Side-chain swaps in a nanobody against a DUF3850 domain-containing protein

The target was a DUF3850 domain-containing protein from Eubacteriales.

Target sequence: MLDARIGDIVIMNNKYYVPKEKQGKEFEVVSEPWNLCGTMVVKLEGVRGGYAMDGLDLICRSESEGK

Starting nanobody, numbered sequentially along the chain: QVQLQESGGGSVQAGGSLRLSCVASGSISSFHAVDWYRQAPGKQRELVAGISSSDNTAYGDFVKGRFTISRDNAKNTVYLQMDSLKPEDTAVYYCAAWSMKGGQIDPDYWGHGTQVTVSS

Computed backbone of the complex, before any changes:
Amino acid sequence: MLDARIGDIVIMNNKYYVPKEKQGKEFEVVSEPWNLCGTMVVKLEGVRGGYAMDGLDLICRSESEGK
Amino acid sequence: QVQLQESGGGSVQAGGSLRLSCVASGSISSFHAVDWYRQAPGKQRELVAGISSSDNTAYGDFVKGRFTISRDNAKNTVYLQMDSLKPEDTAVYYCAAWSMKGGQIDPDYWGHGTQVTVSS
């Protein structure tokens, strides 16, 4: 499971169905992970709601995550 | 179109109990989770309890074992049993349902809220 951090760049993987327009698209993580009743989720910039962390792969770790 | 309706709120003395109900017009087993939130005047909305379609539960830190969330799929209802109530539990309590499509989890539905008042 991805250990997502604010500022990380991620891609949606094949664990869940991904609509064609989002396949291969990079997203920025904009929240700390939270536990939604047994599912670890993060907020992605430009995506409504949260996204399950086990459906994300890391592309680029933010160099400025600590500041 | 799913609608959520809270009930069971009211006034009670400290140390008392209330049972809140959240009834859905659609099947609650189709949601990823159903949560209870509360908001007191001048405070931010905070998580009270949640229950997933797999019966995983979560509680806010302030609950400390006083509240219990449960689900009855046959009645399309999620319950919040609140025991050992304190004046600081006074708030409007809201039910919310979270749907999951693919990996995306969206808080699509909210109820209107039910007032809980705890007097000393």
């Amino acid at each position: 499971m991805l250990d997502a951090r604010i500022g990380d760049i991620v891609i949606m993987n094949n664990k869940y169905y991904v609509p064609k327009e989002k396949q291969g698209k990079e997203f920025e993580v904009v929240s700390e992970p939270w536990n939604l009743c047994g599912t670890m989720v993060v907020k992605l910039e430009g995506v409504r709601g949260g996204y399950a962390m086990d459906g994300l792969d890391l592309i680029c770790r933010s160099e400025s995550e600590g500041k | 179109q799913v609608q959520l309706q809270e009930s069971g709120g009211g006034s009670v003395q400290a140390g008392g109990s209330l049972r809140l109900s959240c009834v859905a017009s659609g099947s609650i087993s189709s949601f990823h989770a159903v949560d209870w939130y509360r908001q007191a005047p001048g405070k931010q909305r905070e998580l009270v309890a949640g229950i997933s379609s797999s019966d995983n539960t979560a509680y806010g830190d302030f609950v400390k074992g006083r509240f219990t969330i449960s689900r009855d799929n046959a009645k399309n209802t999620v319950y919040l049993q609140m025991d050992s109530l304190k004046p600081e539990d006074t708030a409007v309590y809201y039910c919310a349902a979270w749907s999951m499509k693919g990996g995306q989890i969206d808080p699509d539905y909210w109820g209107h809220g039910t007032q809980v008042t705890v007097s000393s």

All structures and binding effects described here were predicted by a model, and none is an experimental finding.

The first variant combined G50P and S52N in CDR2, and it scored below the starting nanobody. The binder's Gly50 and Ser52 had only grazed target Cys37. The variant could not be placed reliably on the target, so there were no new contacts to explain the drop. Proline may have strained a backbone that glycine had left free. The starting design remained the parent sequence.

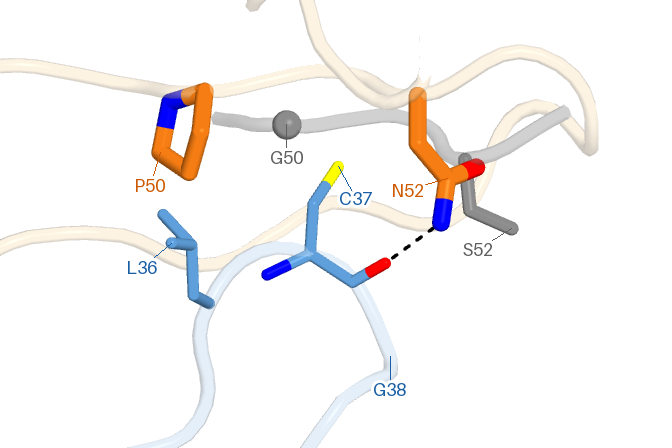
S52N and G50P near target Leu36, Cys37 and Gly38, with old side chains in gray, new ones in orange and target residues in blue. Only one of the repeated predictions is pictured each time, with dashes for its possible hydrogen bonds; only those that persist from model to model count as bonds in the text.

Pairing A33F in CDR1 with G102F in CDR3 gave a variant that came out behind in the prediction. The binder's Ala33 had rested against target Cys37, while its Gly102 brushed target Tyr16 and Tyr17. No dependable binding pose emerged with the phenylalanines, possibly because at least one site lacked room for a ring.

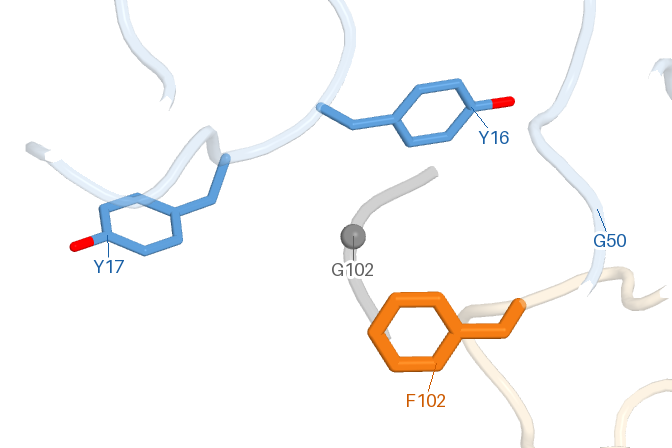
G102F laid onto the earlier design's pose, beside target Tyr16, Tyr17 and Gly50.

With N56V in CDR2 and M100R in CDR3, the design scored above the parent sequence. Asn56 had hardly reached target Cys37 and Gly38, whereas valine packed against Cys37, a good nonpolar match. Arg100 kept methionine's contact with target Tyr16 and added a hydrogen bond to it, as a long chain with a polar tip can. Either gain could have outweighed the loss of a hydrogen bond from binder His32 to target Thr39. Both swaps were kept.

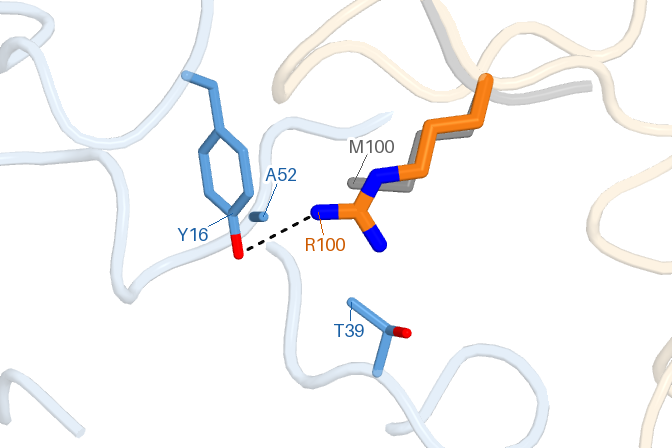
M100R with target Tyr16, Thr39 and Ala52.

The CDR3 swaps R100N and I105F together came out far behind. Arg100 had engaged target Tyr16, and Ile105 had nestled against target Leu36 and Thr39 while its backbone bonded to that of target Gly50. The model found no trustworthy placement afterward. Asparagine may have been too short to reach the tyrosine, or phenylalanine the wrong shape for isoleucine's niche.

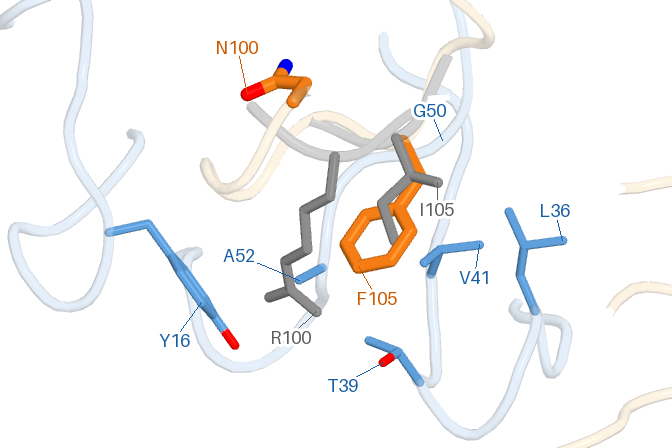
I105F and R100N among target Tyr16, Leu36, Thr39, Val41, Gly50 and Ala52.

A variant carrying D35S in CDR1 and A58Q in CDR2 came out ahead in the prediction. Both original residues had only skimmed target Cys37. Ser35 made no lasting contact, but Gln58 hydrogen-bonded to the backbone of target Asn35 and Cys37. Glutamine's amide can both donate and accept, which suits exposed backbone and makes it the likelier contributor, although removing the aspartate's charge could also have helped. Both swaps entered the parent sequence.

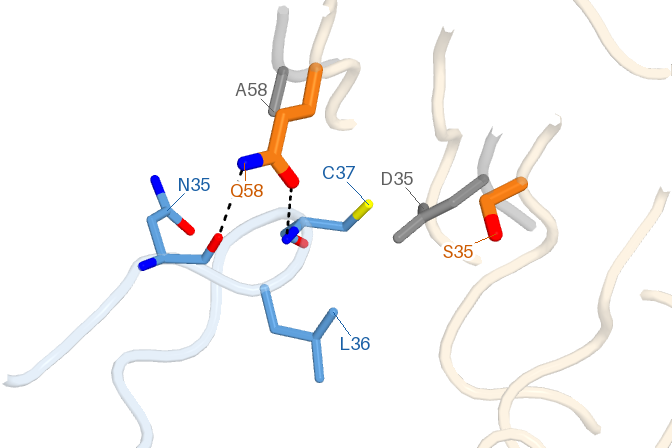
A58Q and D35S beside target Asn35, Leu36 and Cys37.

Making G102Y and G103Y in CDR3 put the design far below the parent sequence. Gly102 had lightly touched target Tyr16 and Tyr17, and Gly103 had shared a backbone hydrogen bond with target Ala52. The variant's position on the target was uncertain. Adjacent tyrosines may have crowded this close approach or prevented a bend that glycine allowed.

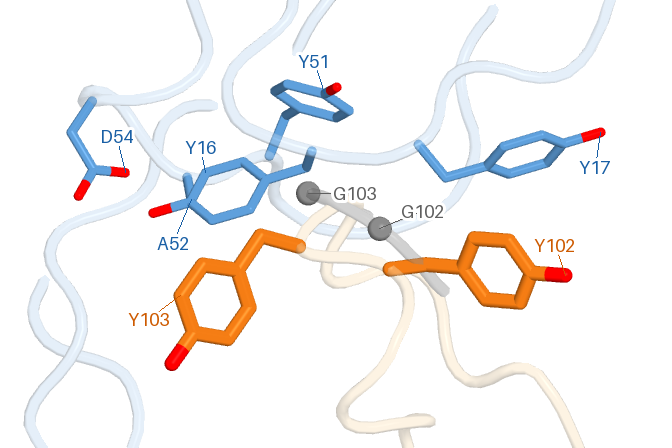
G103Y and G102Y with target Tyr16, Tyr17, Tyr51, Ala52 and Asp54.

H32Y in CDR1, together with W98L in CDR3, scored above the parent sequence. His32 had hydrogen-bonded to the backbone of target Leu36. Tyr32 kept that bond and added others to the backbone of target Cys37 and to both the backbone and side chain of Thr39. Leu98 leaned on target Leu36 as tryptophan had. Packing on target Cys37 passed from binder Val56 to Gln58, and binder Asp106 gained contact with target Gly49. Tyrosine's longer reach was a plausible cause, though neither swap was tested alone. Both were carried forward.

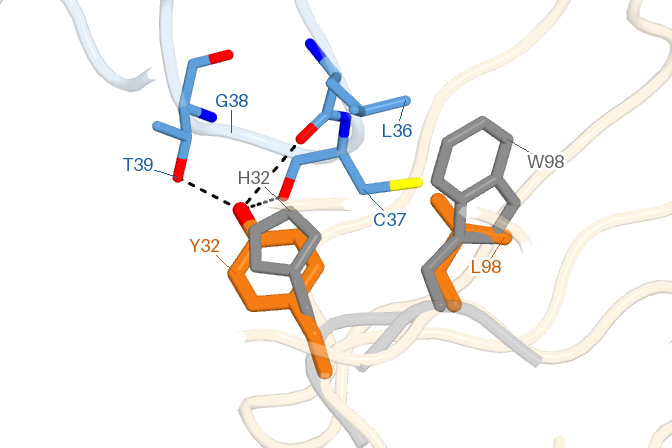
H32Y and W98L next to target Leu36, Cys37, Gly38 and Thr39.

The combination of G50W in CDR2 and I105P in CDR3 fell far behind in the prediction. The binder's Gly50 had sat at the edge of target Cys37, and its Ile105 had paired backbones with target Gly50 while packing on target Leu36 and Thr39. No reliable pose was obtained. Proline lacks a backbone amide hydrogen and could have disrupted that pairing, while tryptophan may have been too bulky.

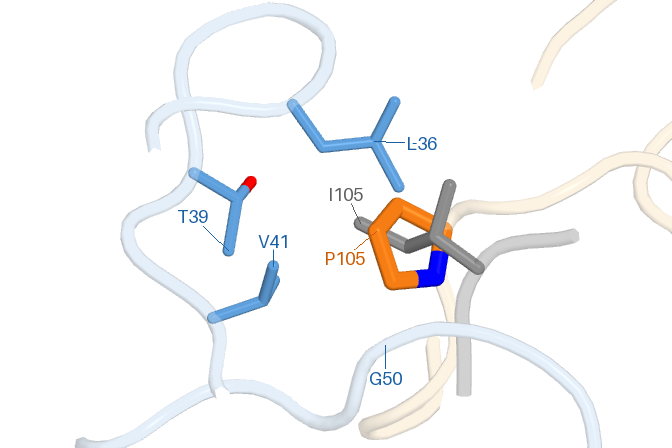
I105P with target Leu36, Thr39, Val41 and Gly50.

Next came Q58F in CDR2 with G103I in CDR3, which scored far below the parent sequence. Gln58 had bonded to the backbone of target Asn35 and Cys37, something a phenylalanine side chain cannot do. Branched isoleucine may also have distorted the loop where Gly103 met target Ala52. Without a convincing modelled complex, both explanations stayed tentative.

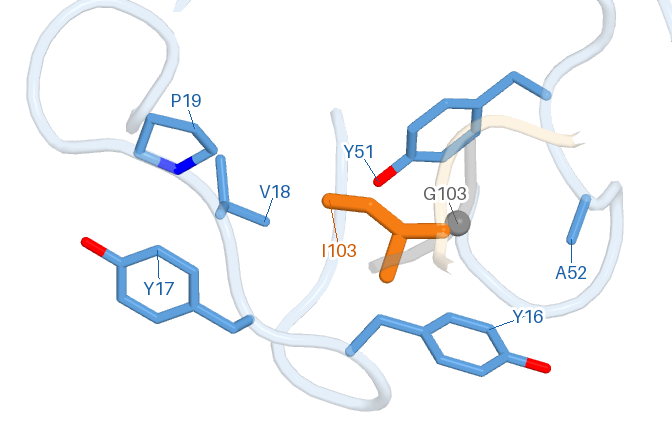
G103I among target Tyr16, Tyr17, Val18, Pro19, Tyr51 and Ala52.

The neighboring CDR3 swaps Q104I and I105R left the design far behind. Ile104 still lay against target Val47 and Tyr51, but lost glutamine's packing on target Arg48 and the hydrogen bond to its backbone. Arg105 retained contact with target Leu36 and the backbone bond to target Gly50, yet no longer met Thr39. The binder also shifted, and its Arg100 let go of target Tyr16. Losing a polar anchor and putting a charge beside a leucine could each have contributed.

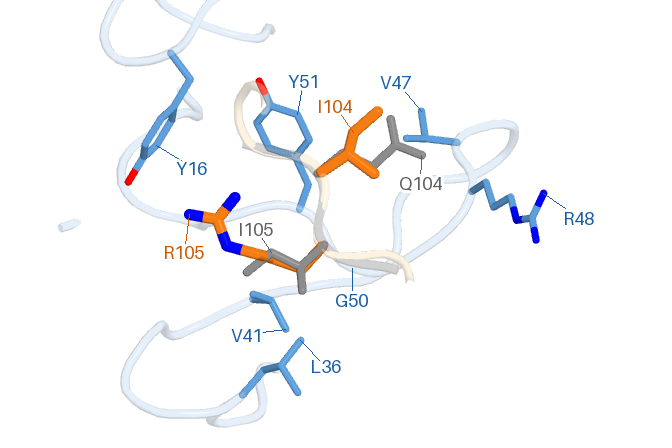
Q104I and I105R with target Tyr16, Leu36, Val41, Val47, Arg48, Gly50 and Tyr51.

When V34M in CDR1 was paired with P107I in CDR3, the variant came out ahead. Neither position held steady contact with the target before or after. Binder Tyr32 even lost its bond to the backbone of target Thr39, and binder Gln104 stopped packing on target Arg48, so the contacts did not explain the gain. An effect on internal packing or loop shape was possible. Both swaps joined the parent sequence.

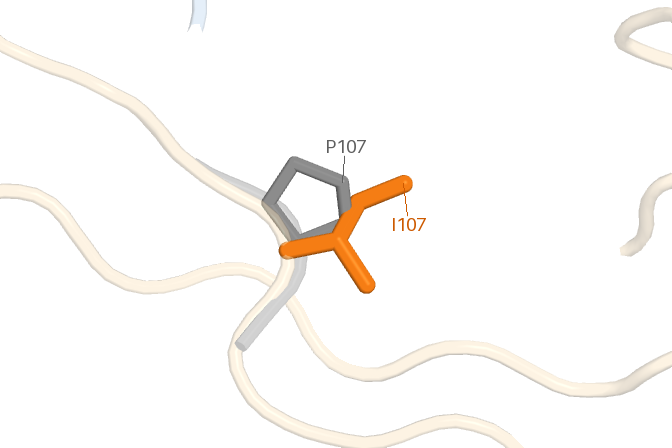
P107I, with no target residue close enough to draw.

R100K plus G103L, both in CDR3, scored far below the parent sequence. By this point Arg100 hydrogen-bonded to target Thr39 as well as bonding to and packing on target Tyr16, whereas lysine merely grazed Thr39. Leu103 preserved the backbone bond to target Ala52 and added packing on target Tyr16, Tyr51 and Ala52. This suggested that positive charge alone could not replace arginine's broad hydrogen-bonding group, that losing glycine was costly despite the added contacts, or both.

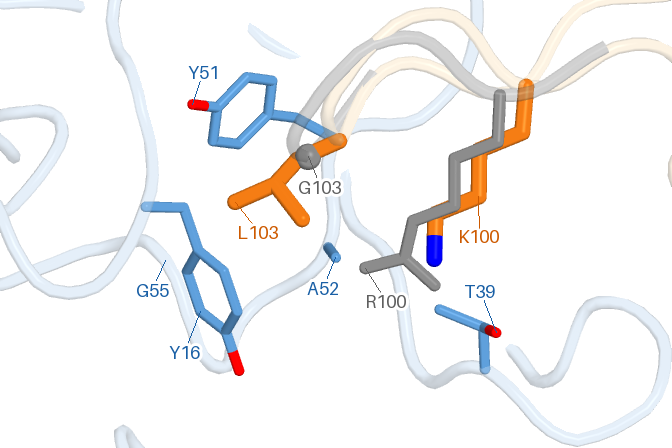
G103L and R100K near target Tyr16, Thr39, Tyr51, Ala52 and Gly55.

In CDR2, I51S and S54R came out about level with the parent sequence. Position 51 just brushed target Cys37 as either isoleucine or serine, and position 54 had no stable contact in either form. Both seemed too peripheral to matter much, and neither swap was kept.

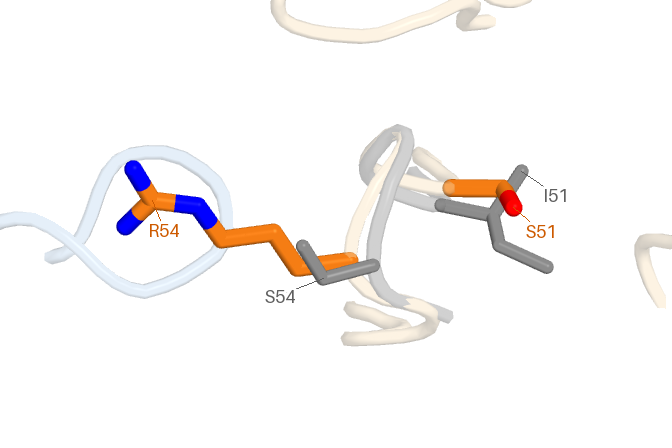
I51S and S54R, with no target residue within drawing range.

A variant with S53N in CDR2 and K101R in CDR3 scored about the same as the parent sequence. Neither the old nor the new residues engaged the target consistently, which probably explained why these mild swaps made little difference. They were not carried forward.

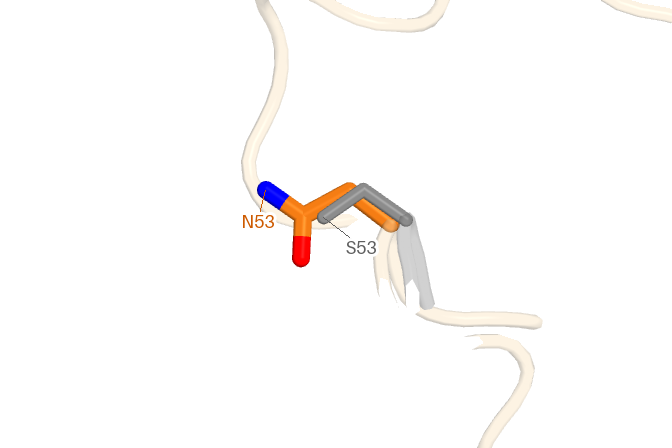
S53N, with no target residue near enough to show.

Combining G50R in CDR2 with G103W in CDR3 sent the design far behind in the prediction. Arg50 packed on target Leu36 and Cys37, where glycine had made little contact. Trp103 kept the backbone bond to target Ala52 and spread over target Met12, Tyr16, Tyr51 and Gly55. Binder Tyr32 and Ser52 gained packing too, but binder Ala33, Gln58 and Gln104 lost theirs on target Cys37, Asn35 and Val47, respectively. The large side chains may have made their contacts at the expense of the existing fit.

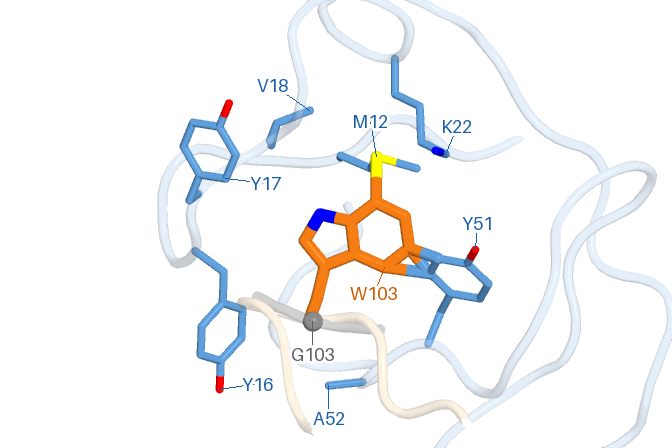
G103W among target Met12, Tyr16, Tyr17, Val18, Lys22, Tyr51 and Ala52.

At the same positions, G50N and G103K scored far below the parent sequence. The glycines had allowed a light touch on target Cys37 and the backbone bond to target Ala52, and their replacements yielded no credible pose. Aromatic, aliphatic and charged residues at binder position 103 had now all accompanied large drops. That pointed to a need for glycine, although each had come with a second swap.

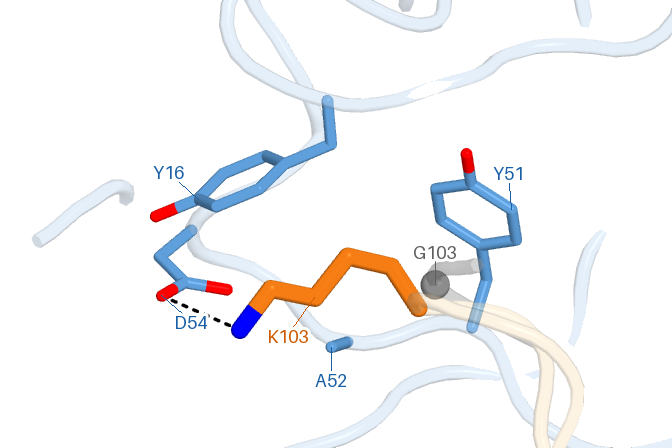
G103K with target Tyr16, Tyr51, Ala52 and Asp54.

S35R in CDR1 and Q58E in CDR2 together came out behind. Ser35 had scarcely touched target Cys37, while Arg35 reached target Leu36. Glu58 held on to target Cys37 but lost glutamine's packing and hydrogen bond at target Asn35, perhaps because a carboxylate cannot donate to a backbone carbonyl. Binder Arg100 also lost its bond to target Thr39. New packing by binder Tyr32 and Val56 apparently did not compensate.

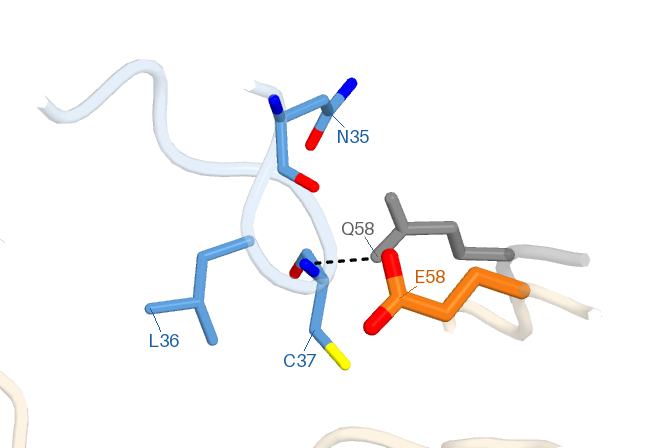
Q58E beside target Asn35, Leu36 and Cys37.

With Y32L in CDR1 and D106Y in CDR3, the variant scored far below the parent sequence. Leu32 had no steady contact, giving up tyrosine's hydrogen bonds to target Leu36, Cys37 and Thr39. Tyr106 still rested on target Arg48, but lacked aspartate's salt bridge to it and the contact with target Gly49. The backbone of binder Ile107 gained a bond to that arginine, while binder Gln58 lost its packing on target Cys37 and binder Arg100 its bond to target Thr39. Removing well-matched polar groups at both sites was the likely cost.

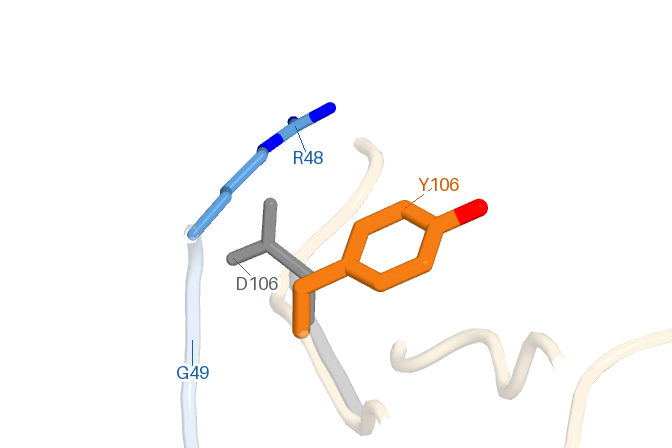
D106Y next to target Arg48 and Gly49.

The best design overall carried H32Y, V34M, D35S, N56V, A58Q, W98L, M100R and P107I. It came out far ahead of the starting nanobody in the prediction, with a confidently modelled interface.

Final sequence: QVQLQESGGGSVQAGGSLRLSCVASGSISSFYAMSWYRQAPGKQRELVAGISSSDVTQYGDFVKGRFTISRDNAKNTVYLQMDSLKPEDTAVYYCAALSRKGGQIDIDYWGHGTQVTVSS

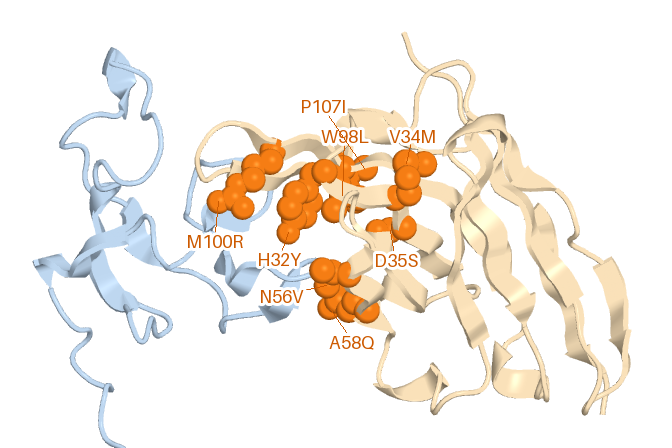
The whole final complex, with the target in pale blue, the binder in pale orange and side chains that differ from the start as orange spheres.

The predictions favored a binder that met the target's Asn35 to Thr39 stretch with hydrogen-bonding side chains and compact nonpolar ones. Tyrosine at binder position 32 and glutamine at 58 reached the target's backbone, while alanine at 33, leucine at 98 and isoleucine at 105 supplied the packing. Arginine at 100 linked target Thr39 to Tyr16.

Along CDR3, they favored keeping the backbone bonds from binder Gly103 and Ile105 to target Ala52 and Gly50. Glutamine at 104 lay on target Val47 and Tyr51 while bonding to the backbone of target Arg48, and aspartate at 106 matched that arginine's charge.

Because swaps came in pairs, these individual preferences remained inferences. The most consistent warning was against replacing binder Gly103, Gly50 or Ile105, since every variant that did so scored lower, even when it added contacts. Variants that gave up the polar groups of binder Tyr32, Gln58, Arg100, Gln104 or Asp106 also fell behind, including those with near matches such as lysine for arginine or glutamate for glutamine.